# Side-chain changes in a minibinder against a vertebrate SAM domain-containing protein

The target is a vertebrate SAM domain-containing protein.

Target sequence: MDFVPPFLVPELRGASCLPTPSASPVEMESIESGSTKSPTENSKLLDPAEWTILDVFNYFKKAGFEDQAMAFQEQEIDGKSLLLMKRSDVLTGLAIKLGPALKIYEYHVKALQMRHLKSSSS

Starting binder: PPPDSPVTDAVLQAFIDRVLPHLSARRKAEVVAAVREYMRTMSPDRKWRALREFEQDPDFLEFLNQ

Modelled complex:
């Protein structure tokens, strides 16, 4: 059953758009957005130096490294700690598998450290 | 391989050449150094098991393939 066209249906196919009274999921989506703790502060955490332990965990979880994000949380790695990590700290200091550790260091830790340098330079 | 045989740099180089053959010589040297560092405190038996684990790990096998 190919259910690709739902987004094509609600706009042009008449009154039975997704937000019918039986579902009310649009209002739940709005409530979820409104229940976000601090939308302005989260959008302003561009500098990794300001990240909490939970922020670091969520970053790596969203990047697809949930098991490794748990390792960062267990070691209480916050943004400041993350910015001080050397290659060996990532590869050997977290007791994680080498493959994910290489990706985390090369794709994420180096990039976050560069982002901090840009925000602190000039 | 015998369980007390050392995992030398030559063994690591041959392993990387076999499992990541498409990497440049520079990238291979970086991965060899990373593997050596990762296994530094391991017993010889544990090092051989680690190499077999890397061979089965898609995150390792696709590293630097992009």
């Amino acid at each position: 059953m190919d259910f690709v066209p739902p987004f094509l249906v609600p706009e042009l196919r008449g009154a039975s758009c997704l937000p019918t009274p039986s579902a009310s999921p649009v209002e739940m989506e709005s409530i979820e957005s409104g229940s976000t703790k601090s939308p302005t502060e989260n959008s302003k955490l561009l500098d990794p130096a300001e990240w909490t332990i939970l922020d670091v965990f969520n970053y790596f979880k969203k990047a697809g490294f949930e098991d490794q994000a748990m390792a960062f949380q267990e070691q209480e790695i916050d943004g400041k700690s993350l910015l001080l990590m050397k290659r060996s700290d990532v590869l050997t200091g977290l007791a994680i598998k080498l493959g994910p550790a290489l990706k985390i260091y090369e794709y994420h830790v180096k990039a976050l450290q560069m982002r901090h340098l840009k925000s602190s330079s000039s | 391989p015998p369980p007390d045989s050392p995992v030398t740099d030559a063994v690591l180089q041959a392993f990387i050449d076999r499992v990541l053959p498409h990497l440049s010589a520079r990238r291979k040297a970086e991965v060899v150094a990373a593997v050596r560092e990762y296994m530094r405190t391991m017993s010889p038996d544990r090092k051989w098991r680690a190499l077999r684990e890397f061979e089965q790990d898609p995150d390792f096998l696709e590293f630097l393939n992009q």

All structures and binding effects here are model predictions, so experiments might show something different.

## Round 1: Ile16 to Ala and Phe54 to Ile

The predicted effect of this pair on binding is strongly favorable compared with the starting binder. Position 16, in helix 1, has no steady target contact either way, while position 54, in helix 3, rests against target Leu98 as both Phe and Ile. Binder Asp57 gains a hydrogen bond to the backbone of target Gly99, although the binder's Glu30, Val35 and Phe60 lose their holds on target Arg87, Leu98 and Gly99, respectively.

The smaller Ile may let the binder settle differently, but neither change can be credited alone. This variant becomes the template, the best design so far, on which further changes are made.

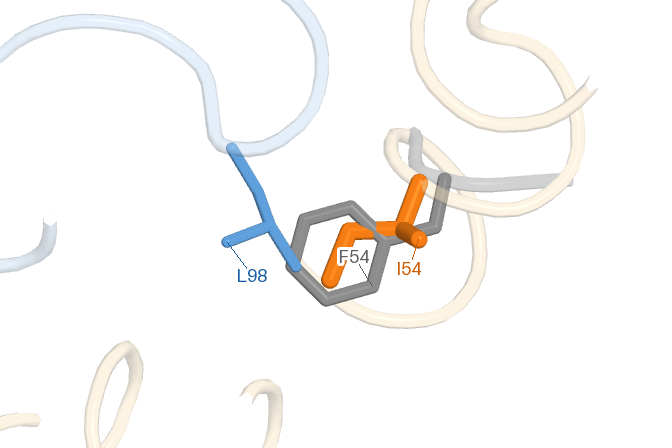
Phe54 to Ile beside target Leu98, with the old binder laid onto the new pose, the old side chain gray, the new one orange and the target blue. Only one of the repeated predictions is pictured each time, with dashes for its possible hydrogen bonds; the description keeps to bonds found in a majority of the models.

## Round 2: Ala34 to Leu and Asp57 to Ser

One would expect this variant to bind far more weakly than the template. Ala34, in helix 2, grazes target Arg87, Leu91, Leu98 and Leu102, and loop residue Asp57 bonds to target Gly99. The variant has no reliable placement on the target. Leu may be too bulky here, or Ser too short to keep the bond.

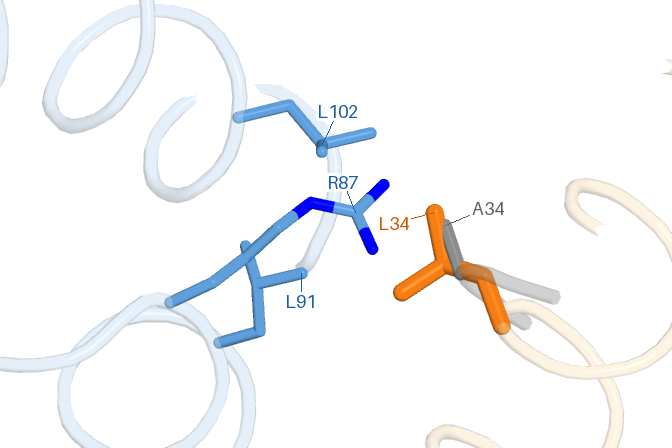
Ala34 to Leu, with target Arg87, Leu91 and Leu102.

## Round 3: Glu30 to Gln

Seemingly, this variant's predicted affinity is lower than the template's. Glu30, in helix 2, has no steady contact in the template, and Gln only brushes target Arg87. Removing a negative charge near that arginine may weaken a longer-range attraction, and Glu30 stays.

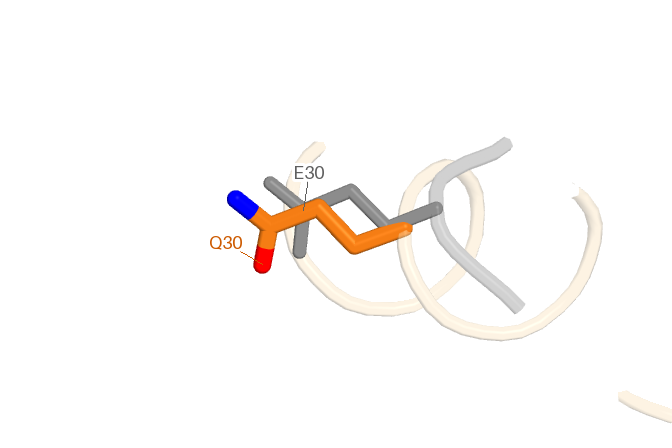
Glu30 to Gln, with no target residue close enough to draw.

## Round 4: Phe63 to Ile

It would seem that this change leaves computed affinity much lower. Phe63, in helix 4, lies against target Leu102, Lys103, Glu106 and Tyr107, whereas the Ile variant cannot be placed with confidence. Hydrophobicity alone appears insufficient: a branched side chain probably cannot cover this helical surface as a flat ring does.

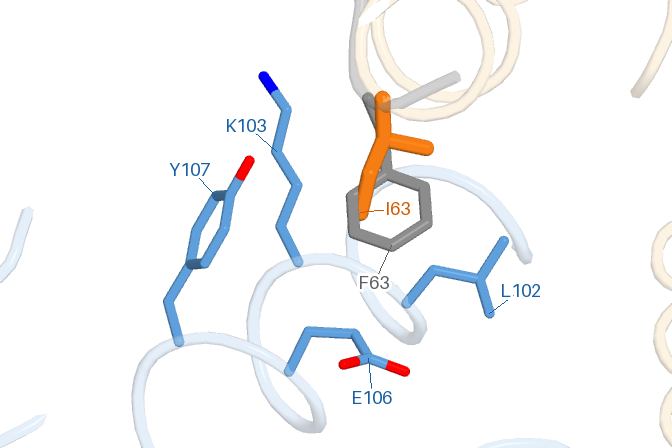
Phe63 to Ile, with target Leu102, Lys103, Glu106 and Tyr107.

## Round 5: Ala34 to Asp and Phe63 to Asn

The modelled effect on binding is strongly unfavorable, and no dependable bound structure emerges. Asp would bring a charge close to the target leucines around Ala34, while Asn replaces the ring at 63 with a small polar amide. Either could be costly.

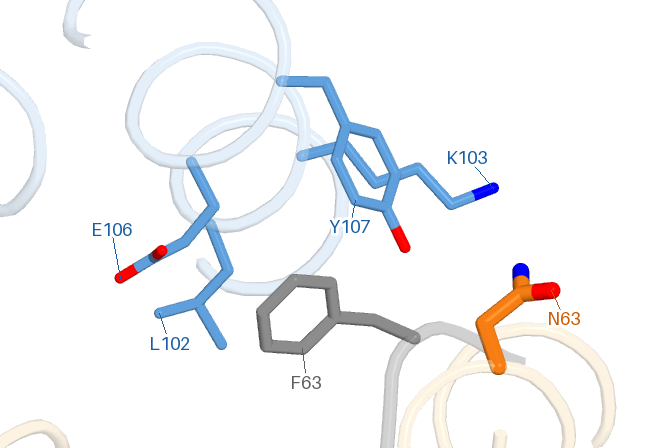
Phe63 to Asn, laid onto the earlier pose, with target Leu102, Lys103, Glu106 and Tyr107.

## Round 6: Glu30 to Asp and Phe63 to Lys

One would expect much weaker binding than the template's. The variant's position on the target is uncertain, so only the old contacts offer clues. Asp keeps the charge at 30, whereas Lys removes the ring and puts a positive charge near target Lys103, making it the likelier cause.

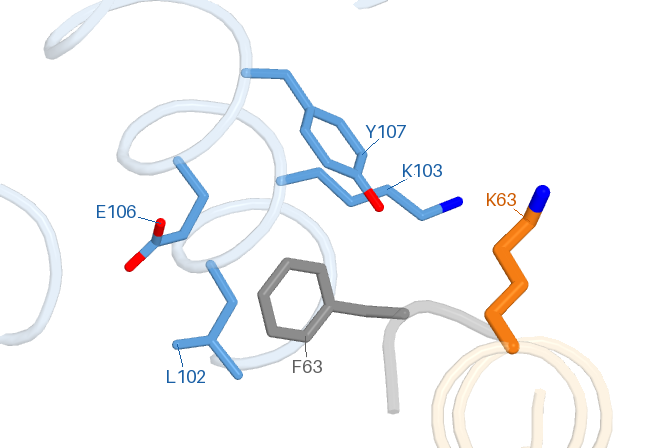
Phe63 to Lys, laid onto the earlier pose, with target Leu102, Lys103, Glu106 and Tyr107.

## Round 7: Glu62 to Asn and Phe63 to Gln

Predicted affinity appears to fall far below the template's, again without a trustworthy pose. In the template, Glu62 forms a salt bridge with target Lys103, which Phe63 also touches. Neutral amides at these helix 4 positions would give up both the charge pairing and the aromatic surface.

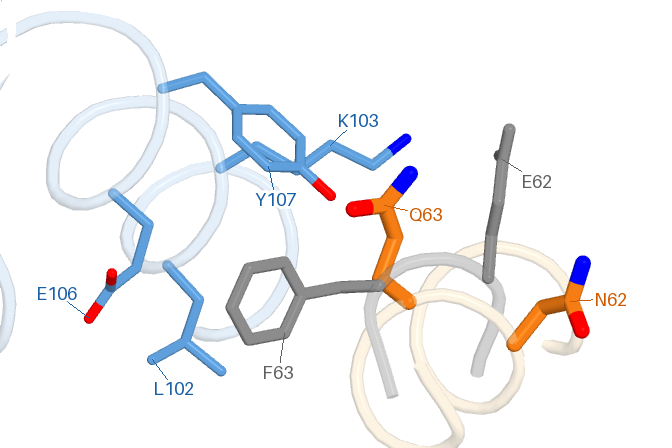
Phe63 to Gln and Glu62 to Asn, laid onto the earlier pose, with target Leu102, Lys103, Glu106 and Tyr107.

## Round 8: Val35 to Leu and Ile54 to Ala

It would seem that this pair leaves predicted affinity about where it was. In helix 2, Leu35 presses on target Leu98, which Val only grazed, while Ala54 loses touch with that same leucine. Binder Phe60 also regains contact with target Gly99. The gains may offset the loss, and the template is unchanged.

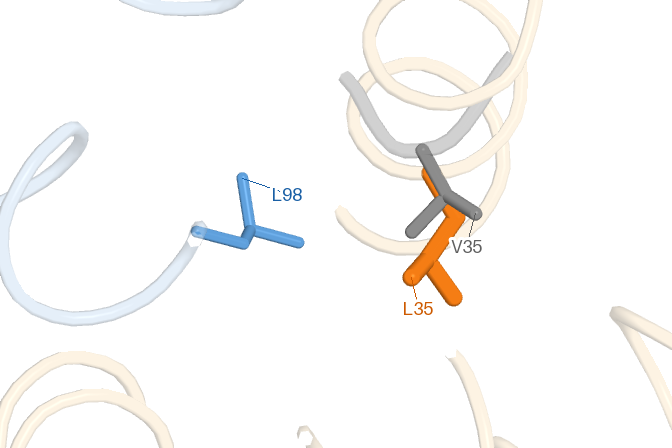
Val35 to Leu, with target Leu98.

## Round 9: Ala33 to Asp and Asp45 to Arg

The computed effect on binding is favorable. Ala33, in helix 2, has no steady contact, but Asp just reaches target Arg87. Position 45, in helix 3, makes no lasting contact either way. Attraction between Asp33 and the arginine would fit round 3, though the two changes are not tested separately. Both join the template.

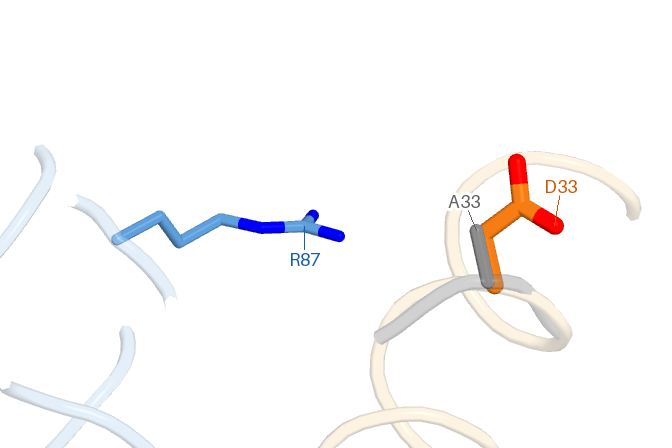
Ala33 to Asp, with target Arg87.

## Round 10: Ile54 to Val and Glu62 to Gln

One would expect this variant to bind far more weakly than the new template. Val54 still meets target Leu98, but Gln62 offers target Lys103 a hydrogen bond in place of a salt bridge and packing. Binder Tyr38 also loses contact with target Lys97. The missing charge is a plausible cause, although the smaller Val may contribute.

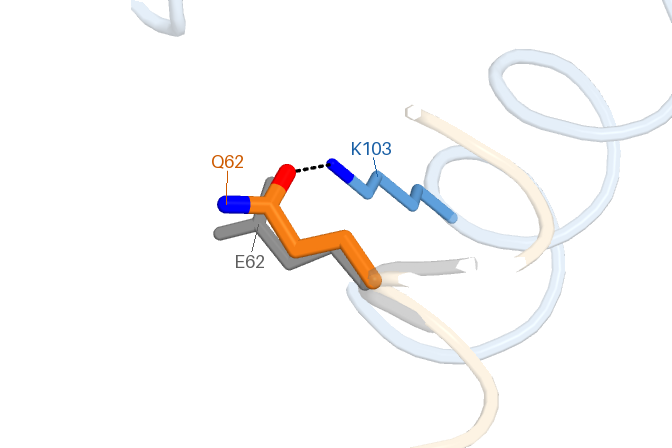
Glu62 to Gln, with target Lys103.

## Round 11: Asp4 to Gly and Glu55 to Ala

Seemingly, modelled affinity is lower than the template's. Neither position 4, in a loop, nor position 55, in helix 3, steadily touches the target before or after. The contacts do not explain this result.

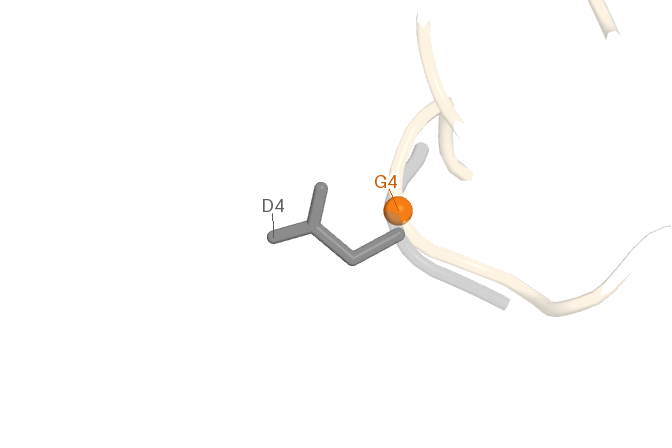
Asp4 to Gly, with no target residue close enough to draw.

## Round 12: Asp59 to Ala and Phe63 to Tyr

It would seem that these changes leave predicted affinity far lower. Ala59, in helix 4, stays against target Gly99 and Pro100 but loses Asp's packing and salt bridge with target Lys103. Binder Asp57 loses its hydrogen bond, though binder Val35 and Phe60 gain packing. Tyr63 keeps the same partners as Phe, which points toward Ala59 without clearing the added hydroxyl.

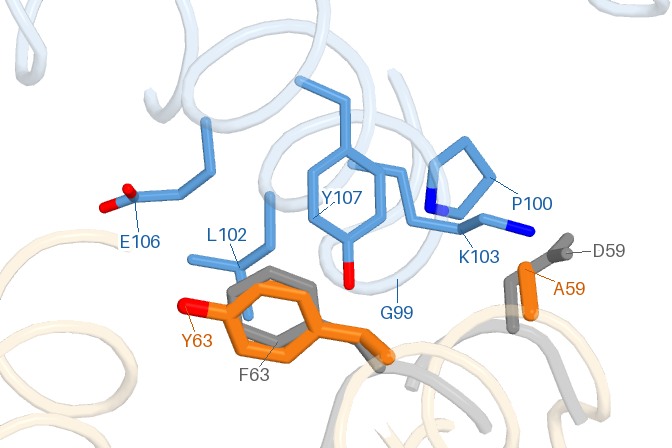
Phe63 to Tyr and Asp59 to Ala, with target Gly99, Pro100, Leu102, Lys103, Glu106 and Tyr107.

## Round 13: Glu37 to Met and Phe63 to Glu

The predicted effect on binding is strongly unfavorable. Glu37, in helix 2, forms a salt bridge with target Arg87 and a hydrogen bond to the backbone of target Ser88. Met keeps only the packing against that serine.

Glu63 pairs with target Lys103 but gives up the ring's broad contact. Elsewhere in the binder, Glu30 and Leu64 gain contacts, while Asp57 loses its bond and Glu62 its packing. The new salt bridge apparently cannot repay the combined losses.

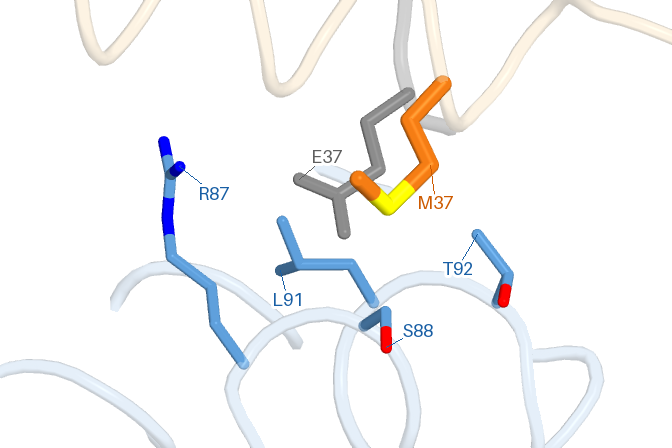
Glu37 to Met, with target Arg87, Ser88, Leu91 and Thr92.

## Round 14: Asp59 to Asn

One would expect far weaker binding than the template's. Asn still sits against target Gly99, Pro100 and Lys103, but the salt bridge to the lysine becomes a hydrogen bond. In the binder, Asp57 loses its bond and Glu62 its packing, while Val35 gains contact with target Leu98. Because Asn and Asp are nearly the same size, this single change suggests that the charge matters, consistent with round 12.

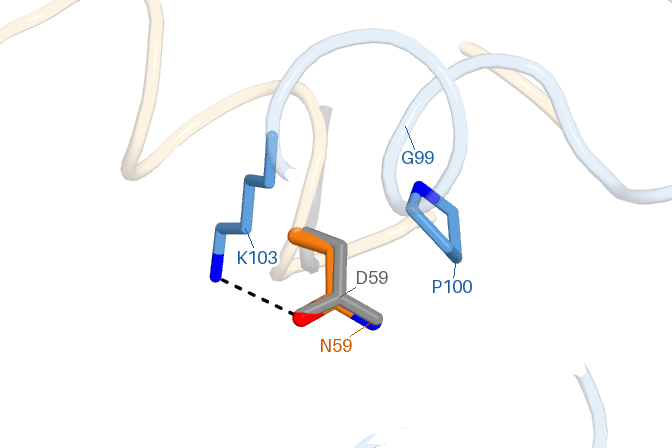
Asp59 to Asn, with target Gly99, Pro100 and Lys103.

## Round 15: Leu64 to Trp

Seemingly, this variant's predicted affinity is higher than the template's. Leu64, in helix 4, has no steady contact, whereas the larger Trp reaches target Leu102. Covering that hydrophobic side chain probably outweighs the packing lost by binder Tyr38 and Glu62 against target Lys97 and Lys103, respectively. Trp64 joins the template.

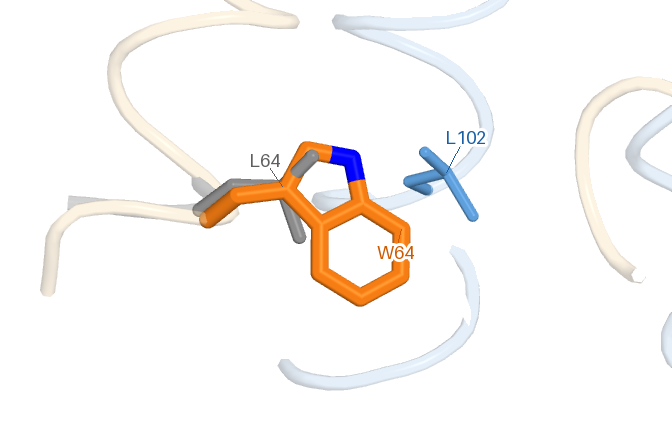
Leu64 to Trp, with target Leu102.

## Round 16: Phe60 to Lys and Glu62 to Arg

It would seem that this pair leaves computed affinity much lower, with no reliable bound arrangement. Phe60, in helix 4, normally covers target Leu98 and Leu102, an unwelcoming surface for a charge. Arg62 would face target Lys103 with a like charge where there was a salt bridge. Either could explain the drop.

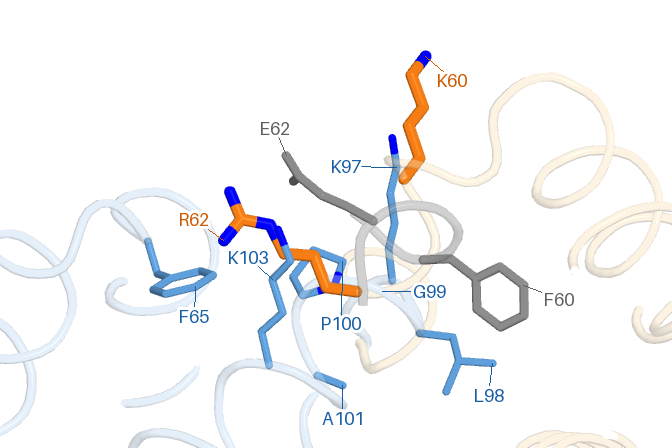
Phe60 to Lys and Glu62 to Arg, laid onto the earlier pose, with target residues including Leu98, Gly99, Pro100 and Lys103.

## Round 17: Phe63 to His

The modelled effect on binding is unfavorable. His keeps contact with target Leu102 and Glu106 but loses target Lys103 and Tyr107. A smaller, more polar ring seems to do part of Phe's job, which would fit a milder setback than Ile caused on an earlier template. Phe63 stays.

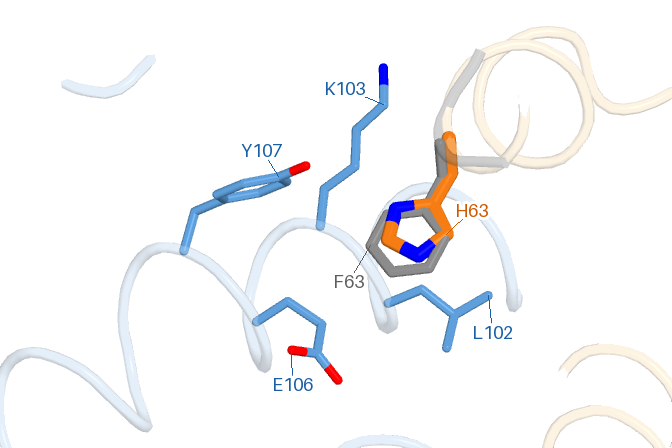
Phe63 to His, with target Leu102, Lys103, Glu106 and Tyr107.

## What this target wants from a binder

The best design overall comes from round 15 and is predicted to bind far better than the start. It carries Ile16 to Ala, Ala33 to Asp, Asp45 to Arg, Phe54 to Ile and Leu64 to Trp.

Final binder: PPPDSPVTDAVLQAFADRVLPHLSARRKAEVVDAVREYMRTMSPRRKWRALREIEQDPDFLEFWNQ

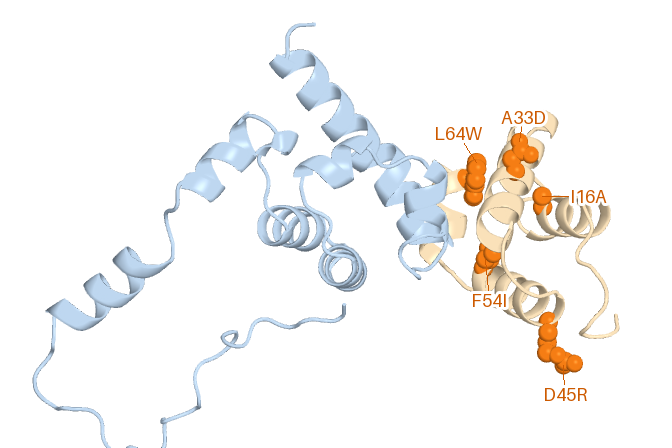
The final complex, with the target pale blue, the binder pale orange and side chains that differ from the start as orange spheres.

The predictions favor hydrophobic cover for target Leu98 and Leu102, supplied by binder Tyr38, Ile54, Phe60, Phe63 and Trp64. Single changes support Phe over Ile or His at 63, and Trp over Leu at 64.

Around that patch they favor acids facing the target's basic residues: binder Asp59 and Glu62 at Lys103, and binder Glu37 at Arg87, perhaps helped by Glu30 and Asp33. The case for charge is clearest at 59. Binder Tyr38 and Asp57 add hydrogen bonds to the target backbone at Ile96 and Gly99, respectively.

The predictions argue against neutralizing those interface acids or putting a polar side chain at 63. On the less certain evidence of paired changes, they also disfavor bulk or charge at 34 and positive charges at 60 and 62.